Target, a DUF2750 domain-containing protein from Alteromonadaceae (possibly a single domain of it): MTNKNDVIAQSDPQSRYLFFMQSAVDHQEIWILNDSDGCVMFNTDDEDCVPVWPSQEHAQAWAVDEWQDCEAKSIELKVWLERWTRGLEGDELAVVVFPNIEQEGYVMDPEELDAALRKKMNKQQSR

Starting binder, a 113-residue nanobody: QVQLQESGGGLVQPGGSLRLSCAASGTLSGSNYLGWYRQAPGKERELVASIFMRKSTEYAESVEGRFTISRDNVKNTLYLQMNSLKPEDTAMYYCRDEDAGSWGQGTQVTVSS

Backbone model:
Amino acid sequence: MTNKNDVIAQSDPQSRYLFFMQSAVDHQEIWILNDSDGCVMFNTDDEDCVPVWPSQEHAQAWAVDEWQDCEAKSIELKVWLERWTRGLEGDELAVVVFPNIEQEGYVMDPEELDAALRKKMNKQQSR
Amino acid sequence: QVQLQESGGGLVQPGGSLRLSCAASGTLSGSNYLGWYRQAPGKERELVASIFMRKSTEYAESVEGRFTISRDNVKNTLYLQMNSLKPEDTAMYYCRDEDAGSWGQGTQVTVSS
Repeated sequence: MTNKNDVIAQSDPQSRYLFFMQSAVDHQEIWILNDSDGCVMFNTDDEDCVPVWPSQEHAQAWAVDEWQDCEAKSIELKVWLERWTRGLEGDELAVVVFPNIEQEGYVMDPEELDAALRKKMNKQQSR
Repeated sequence: QVQLQESGGGLVQPGGSLRLSCAASGTLSGSNYLGWYRQAPGKERELVASIFMRKSTEYAESVEGRFTISRDNVKNTLYLQMNSLKPEDTAMYYCRDEDAGSWGQGTQVTVSS
């Protein structure tokens, strides 16, 4: 990350995960990065992952070097839960949550992320 | 805002084929989830087929094996190839960008002898 004032982006994976979860529920959206072929993925030895970010700024910060032509794109949280979870499962893709510049972050199956988001939403609505 | 325009509908005999097209005013490559829906008179709009990213597809049970969804990012177009058409396939067909929730205006498909 080139912006040294971005404290959360420089934090540990669990802190970034918690921040992402809160932001996604608060703003009802999840951010991905698109290139000319669509959603950007990180390829690993075990599985391909879709990176997700809590905000446009965090996702767009990745549009440097080899990703300089990519653009951040928001997905409404409702659309994610109703459509993207199934699509990711069908493509056998995992999700990496708020990765740092070294592409490290919590890697979750789409069902795990879906369940965690729904649980977070329910806790905010119980009052 | 992406605008969607369907075409390729028409009148066809049972057993015939049609290919529907959906042209996007913006770039279709930026849309990661696209679908075709249909609405017959007196019925609710239903999902016919969807395509996620590059290859994951889903079909309504009633059309599986007969219909094929595809996309061409160079031509900026979503397609629905409909084979072995039946009178029950008669409906207004709509394309949809699932990420944006936007709809086309529809194209009529009528299967009648």

The site combined a helical stretch of the target, including R83, W84, R86, G87 and D91, with strand residues such as N34, D48 and K73 and a loop running through S36, C39 and M41. The nanobody's CDR1 lay along the loop and W84, CDR2 reached from M41 to the helix, and CDR3 paired acidic side chains with the target's K73 and R83. Nanobody positions are numbered sequentially, not by an antibody scheme. All structures and changes in binding described here came from computation, not experiment. Each mutant was built on, and compared with, the best design so far, called the incumbent.

The first mutant combined R54F and E58K in CDR2, and its predicted affinity was far lower than that of the start. Phenylalanine still touched the target's M41, as arginine had, but lysine gave up the glutamate's salt bridge to the target's R86. The binder's Y33 and M53 also slipped off the target's W84. Reversing a charge beside R86 was a plausible cost, though the two mutations were not separated here.

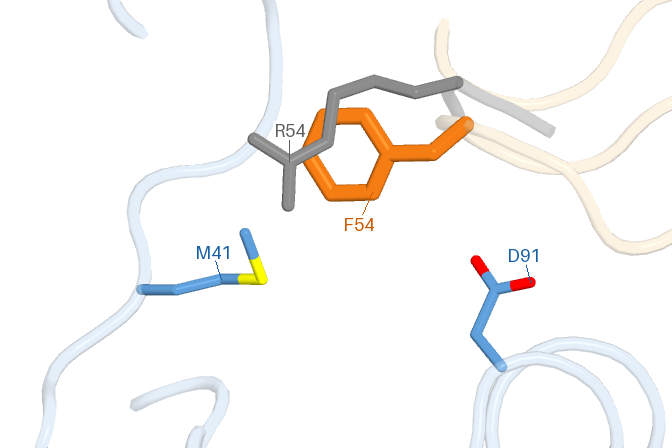
R54F beside the target's M41 and D91, with the old side chain gray, the new one orange and target residues blue. Dashes in these pictures mark polar contacts in a single prediction; the description keeps to bonds found in a majority of the models.

R54L left predicted affinity about unchanged. Leucine kept the contact with the target's M41, added D91 and L93, and hydrogen-bonded to D91 through its backbone. An aliphatic side chain evidently could stand in for arginine on this partly hydrophobic patch, but the added contacts brought no clear gain, and the start remained the incumbent.

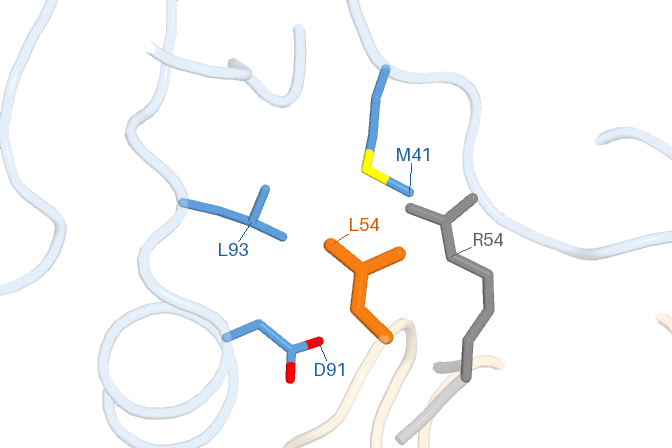
R54L with the target's M41, D91 and L93.

R54F on its own ranked lower. The ring left the target's M41 and only grazed D37 and D91, suggesting that it fitted less readily than flexible arginine or leucine. The drop was smaller than in the first mutant, which pointed to an additional cost from E58K.

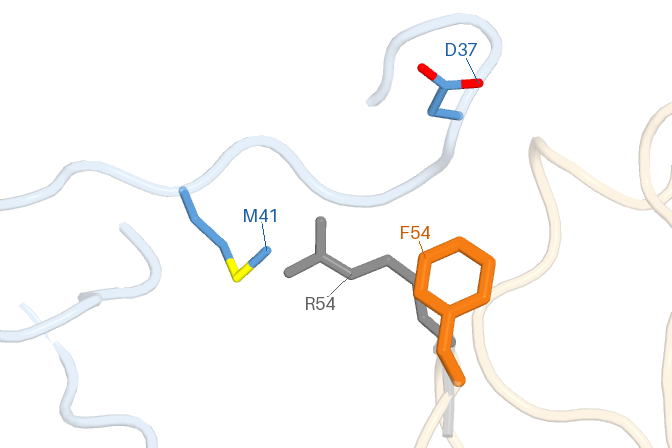
R54F near the target's D37 and M41.

Pairing M53D in CDR2 with D99Y in CDR3 was expected to reduce affinity sharply. Methionine had rested against the target's C39 and W84, while aspartate had formed a salt bridge with K73 and a hydrogen bond with W84. The mutant could not be placed on the target with confidence, so its contacts offered no explanation. Putting a charge on a hydrophobic surface and removing a charge pair could each have hurt.

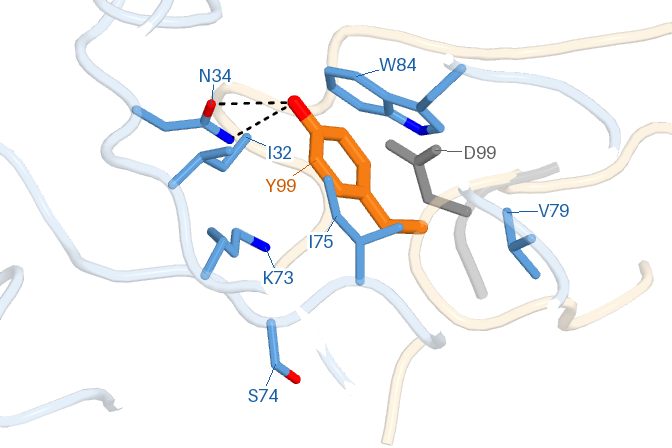
D99Y with the target's I32, N34, K73, S74, I75, V79 and W84.

N32F in CDR1, together with F52T in CDR2, ranked far lower. Asparagine had hydrogen-bonded to the target's N34 and the backbone of C39. The new phenylalanine lay instead against W84, G87, L88 and D91, much of the surface that the binder's F52 had covered, while threonine hydrogen-bonded to D91. Supplying the ring from another loop apparently did not make up for the original arrangement.

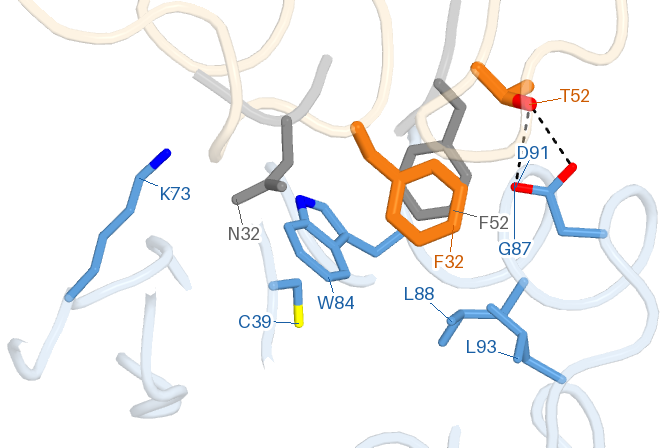
N32F and F52T among the target's C39, K73, W84, G87, L88, D91 and L93.

With K55G in CDR2, predicted affinity was higher. Neither lysine nor glycine did more than brush the target's D91, but the neighbors shifted: the binder's F52 came against D91, and the backbone of R54 hydrogen-bonded to it. In this model, R54 also formed a salt bridge with the target's D48. Glycine tolerates backbone angles that other residues resist, and may have let the loop settle closer. This mutant became the incumbent.

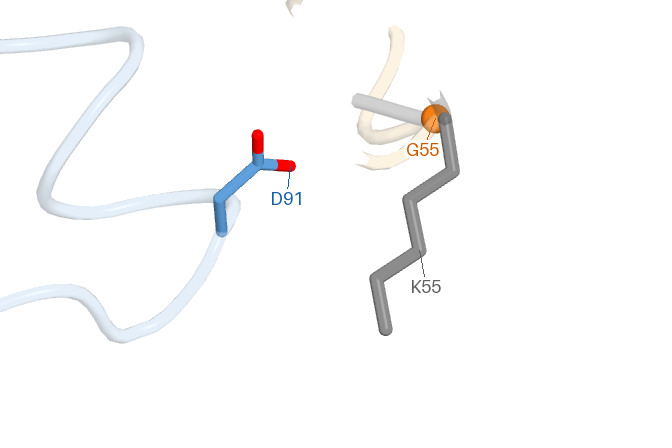
K55G next to the target's D91.

A mutant carrying N32I and R54H ranked far below the new incumbent. Isoleucine still touched the target's C39 and W84 but could not make asparagine's hydrogen bonds. Histidine stayed against M41 and D91 while losing L93 and the salt bridge to D48. Both positions shed polar interactions, so neither could be singled out.

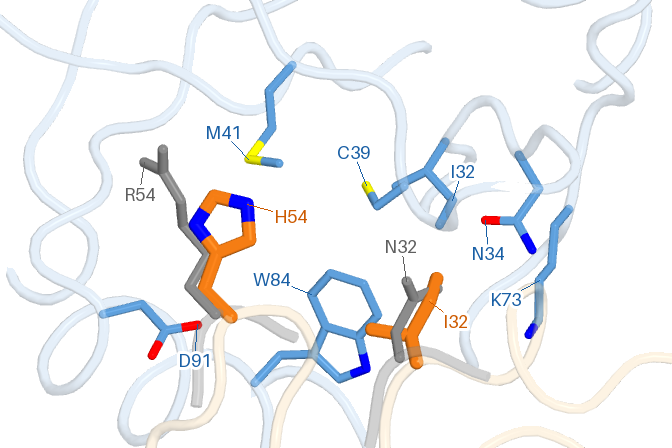
N32I and R54H with the target's I32, N34, C39, M41, K73, W84 and D91.

G30N in CDR1 made no appreciable difference to predicted affinity. The backbone hydrogen bond to the target's N34 survived, while one to the backbone of S36 gave way to simple contact with that residue. The exchange appeared to be even, and glycine was retained.

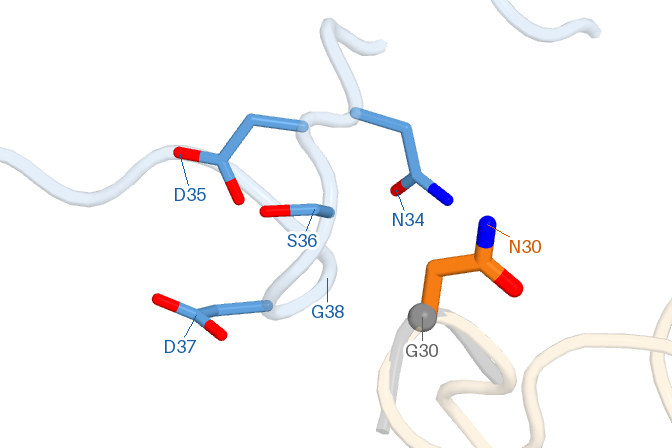
G30N beside the target's N34, D35, S36, D37 and G38.

Predicted affinity was much lower with T27I in CDR1 and S56L in CDR2. Threonine had scarcely reached the target's S36, and isoleucine found no stable partner. Serine had held the target's D91 through both side chain and backbone, whereas leucine touched only G90. Losing D91 seemed the likelier cause, although neither mutation was tried alone.

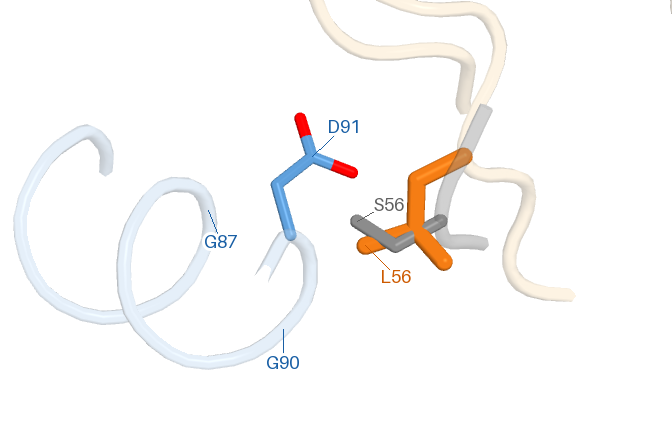
S56L with the target's G87, G90 and D91.

S50K, at the base of CDR2, was expected to reduce affinity. Serine had hydrogen-bonded to the target's R83, and lysine put a positive charge there instead. The binder's R96 also ended up near R83, so repulsion was a reasonable explanation.

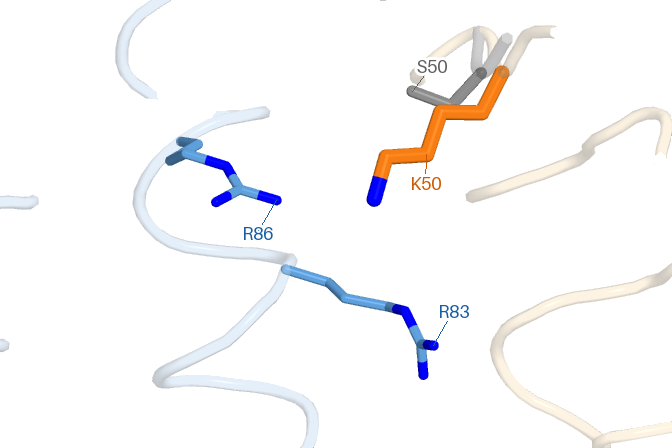
S50K near the target's R83 and R86.

The R54V mutant also ranked lower. Arginine had stretched across the target's M41, D91 and L93 and paired with D48, but valine made no lasting contact. The binder's F52 lost D91, and M53 lost M41. Valine, shorter than the tolerated leucine and branched next to the backbone, probably could not reach the patch.

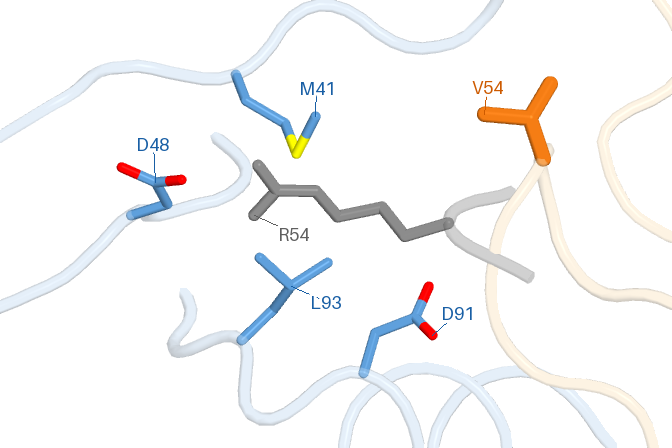
R54V with the target's M41, D48, D91 and L93.

Combining R54V with S56N was expected to reduce affinity greatly. Valine again stood clear of the target. Asparagine kept a side-chain hydrogen bond to the target's D91 but lost serine's backbone bond to it and the contact with G90. The fall exceeded that for R54V alone, suggesting a further cost from S56N in this setting.

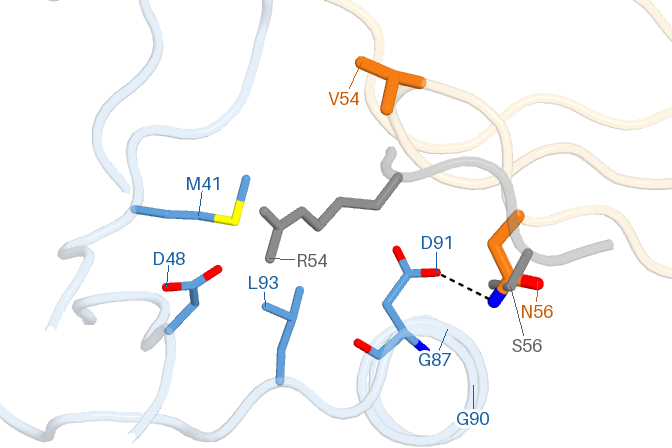
S56N and R54V with the target's M41, D48, G87, G90, D91 and L93.

S50T with G55I gave lower predicted affinity. Threonine did not keep serine's hydrogen bond to the target's R83. Isoleucine gained a backbone hydrogen bond to the target's D91, but the binder's S56 lost its side-chain bond there. A stiffer loop or the missing R83 bond could have been responsible, and the K55G design remained the incumbent.

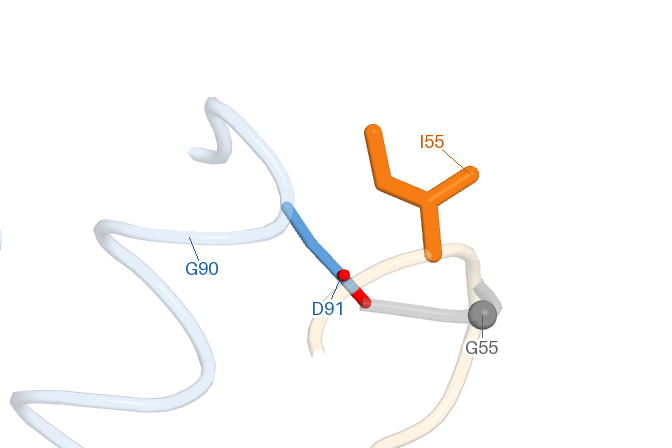
G55I beside the target's G90 and D91.

Y33L in CDR1 ranked higher. Tyrosine had lain against the target's R83, W84 and G87 and hydrogen-bonded to the backbone of R83, while leucine touched only R83. The binder's S56 gained a hydrogen bond to the backbone of G87. Removing the ring may have eased crowding against the helix, but the contacts did not fully explain the gain. Y33L joined K55G in the incumbent.

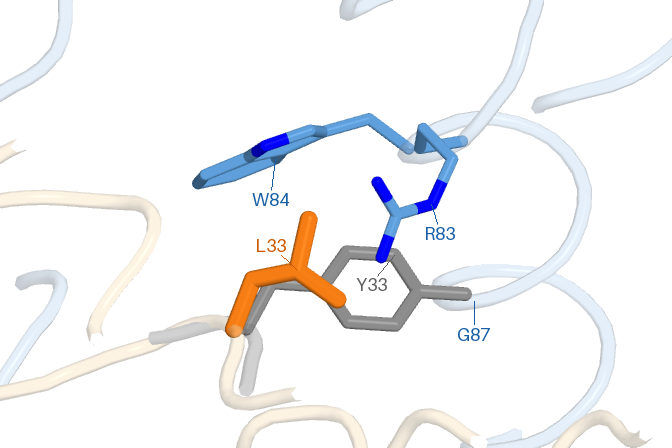
Y33L with the target's R83, W84 and G87.

N32Q and S56Y together were expected to enhance affinity. Glutamine kept the hydrogen bond to the target's N34 and the contacts with C39 and W84, and its longer side chain traded the bond to the C39 backbone for one to K73. Tyrosine gave up serine's side-chain hydrogen bonds but spread over R86, G87, G90 and D91, preserving the backbone bond to D91. Glycines leave a helix surface open, which may suit a flat ring. The gain belonged to the pair, and both were carried forward.

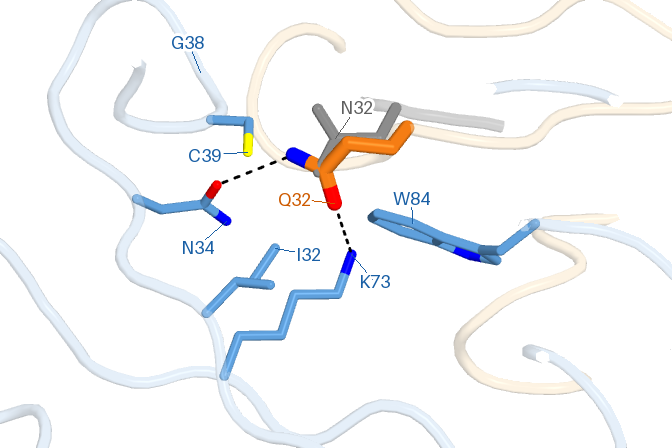
N32Q among the target's I32, N34, G38, C39, K73 and W84.

Against this incumbent, Q32F ranked lower. The ring touched more of the target, including I32, G38 and I75, but could not replace glutamine's hydrogen bonds to N34 and K73. The binder's G30 also lost its bond to N34, and D99 lost its salt bridge to K73. Broader contact apparently did not repay the disruption of this polar network.

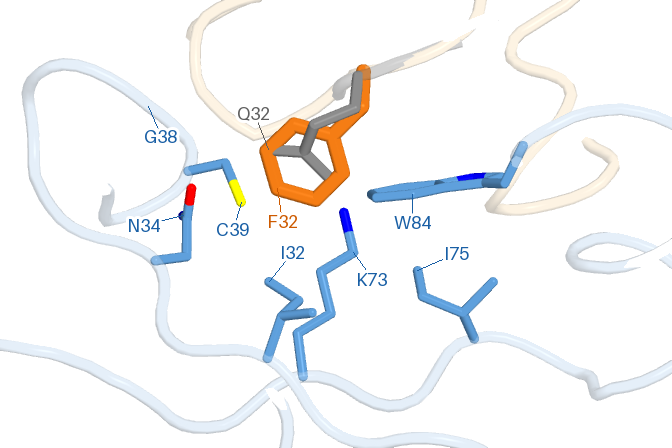
Q32F with the target's I32, N34, G38, C39, K73, I75 and W84.

Predicted affinity was lower for E98Y in CDR3. Tyrosine still lay against the target's R83 and hydrogen-bonded to it, but the glutamate's salt bridge was gone. With no other contact changing, the negative charge was probably what mattered.

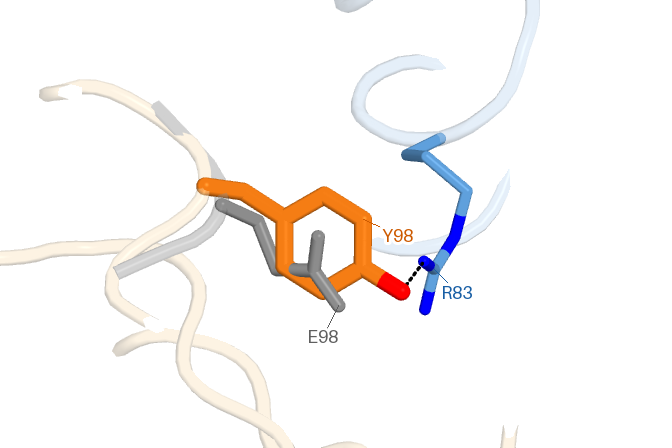
E98Y next to the target's R83.

R54F, tried on the current incumbent, was expected to reduce affinity. This time the ring kept the contacts with the target's M41, D91 and L93 and the backbone bond to D91, but could not pair with D48. The binder's M53 moved from M41 to L93, and Y56 lost some contact with D91. Since uncharged leucine had been tolerated in the starting design, the ring's shape may have mattered alongside the lost charge.

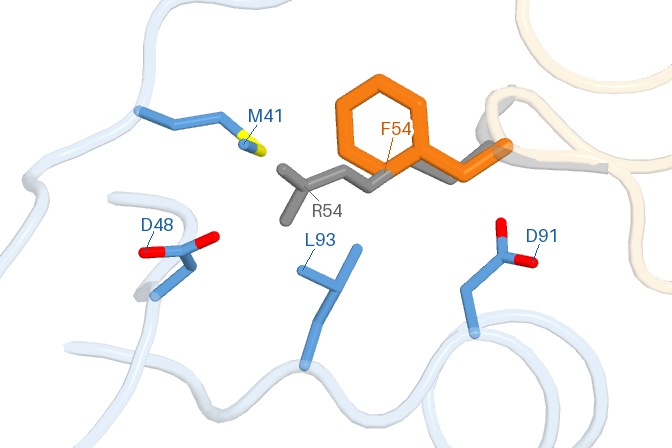
R54F with the target's M41, D48, D91 and L93.

S31E in CDR1, combined with E58G, ranked far lower. Where serine had only skimmed the target's K73, glutamate formed a salt bridge, but glycine abandoned the one to R86. K73 already had a partner in the binder's D99, so a second may have added little. Neither mutation was isolated, though the result echoed the earlier loss with E58K.

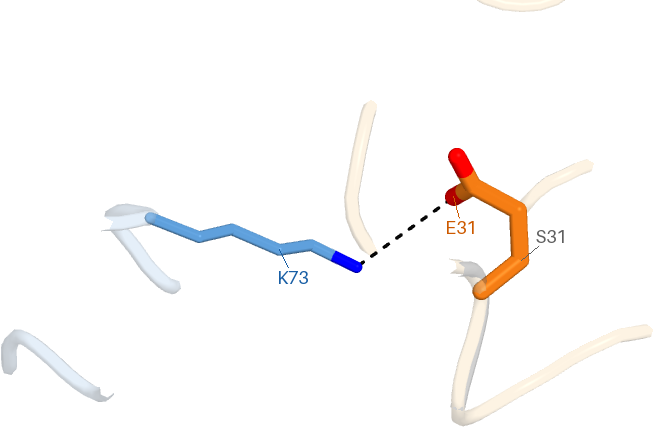
S31E beside the target's K73.

The best design overall carried N32Q, Y33L, K55G and S56Y. It ranked far higher than the start, and its interface was predicted with confidence.

Final sequence: QVQLQESGGGLVQPGGSLRLSCAASGTLSGSQLLGWYRQAPGKERELVASIFMRGYTEYAESVEGRFTISRDNVKNTLYLQMNSLKPEDTAMYYCRDEDAGSWGQGTQVTVSS

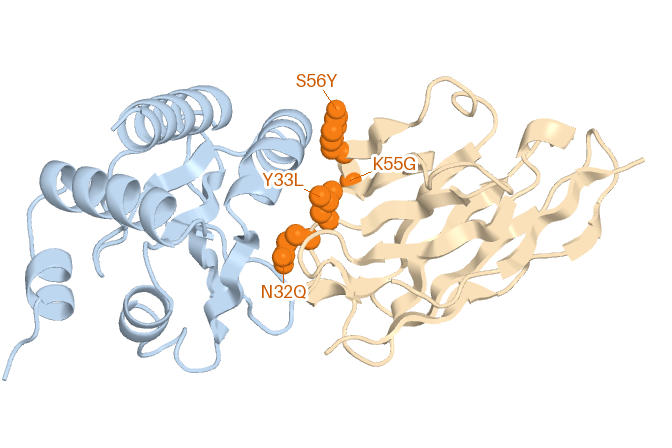
The final complex, with the target pale blue, the binder pale orange and side chains that differ from the start as orange spheres.

The predictions favored a binder that covered the target's hydrophobic center and answered the charges around it. The binder's F52 and M53 lay over W84 and its neighbors, while acidic E58, E98 and D99 met the target's R86, R83 and K73. Of these five positions, only 98 was changed alone, so support for the others came from their contacts and from double mutants. In CDR1, the predictions favored a hydrogen-bonding amide at 32, facing the target's N34 and K73, and leucine over tyrosine at 33. In CDR2, they favored a small serine at 50, a long, flexible side chain at 54, glycine at 55 and, in company with Q32, tyrosine at 56, with the loop's backbone bonded to the target's D91.

The predictions argued against a positive charge near the target's R83 or R86, removal of the binder's acidic anchors, hydrophobic replacements at 32, and phenylalanine or valine at 54. More contact did not reliably mean higher predicted affinity, and two of the gains came from making a side chain smaller.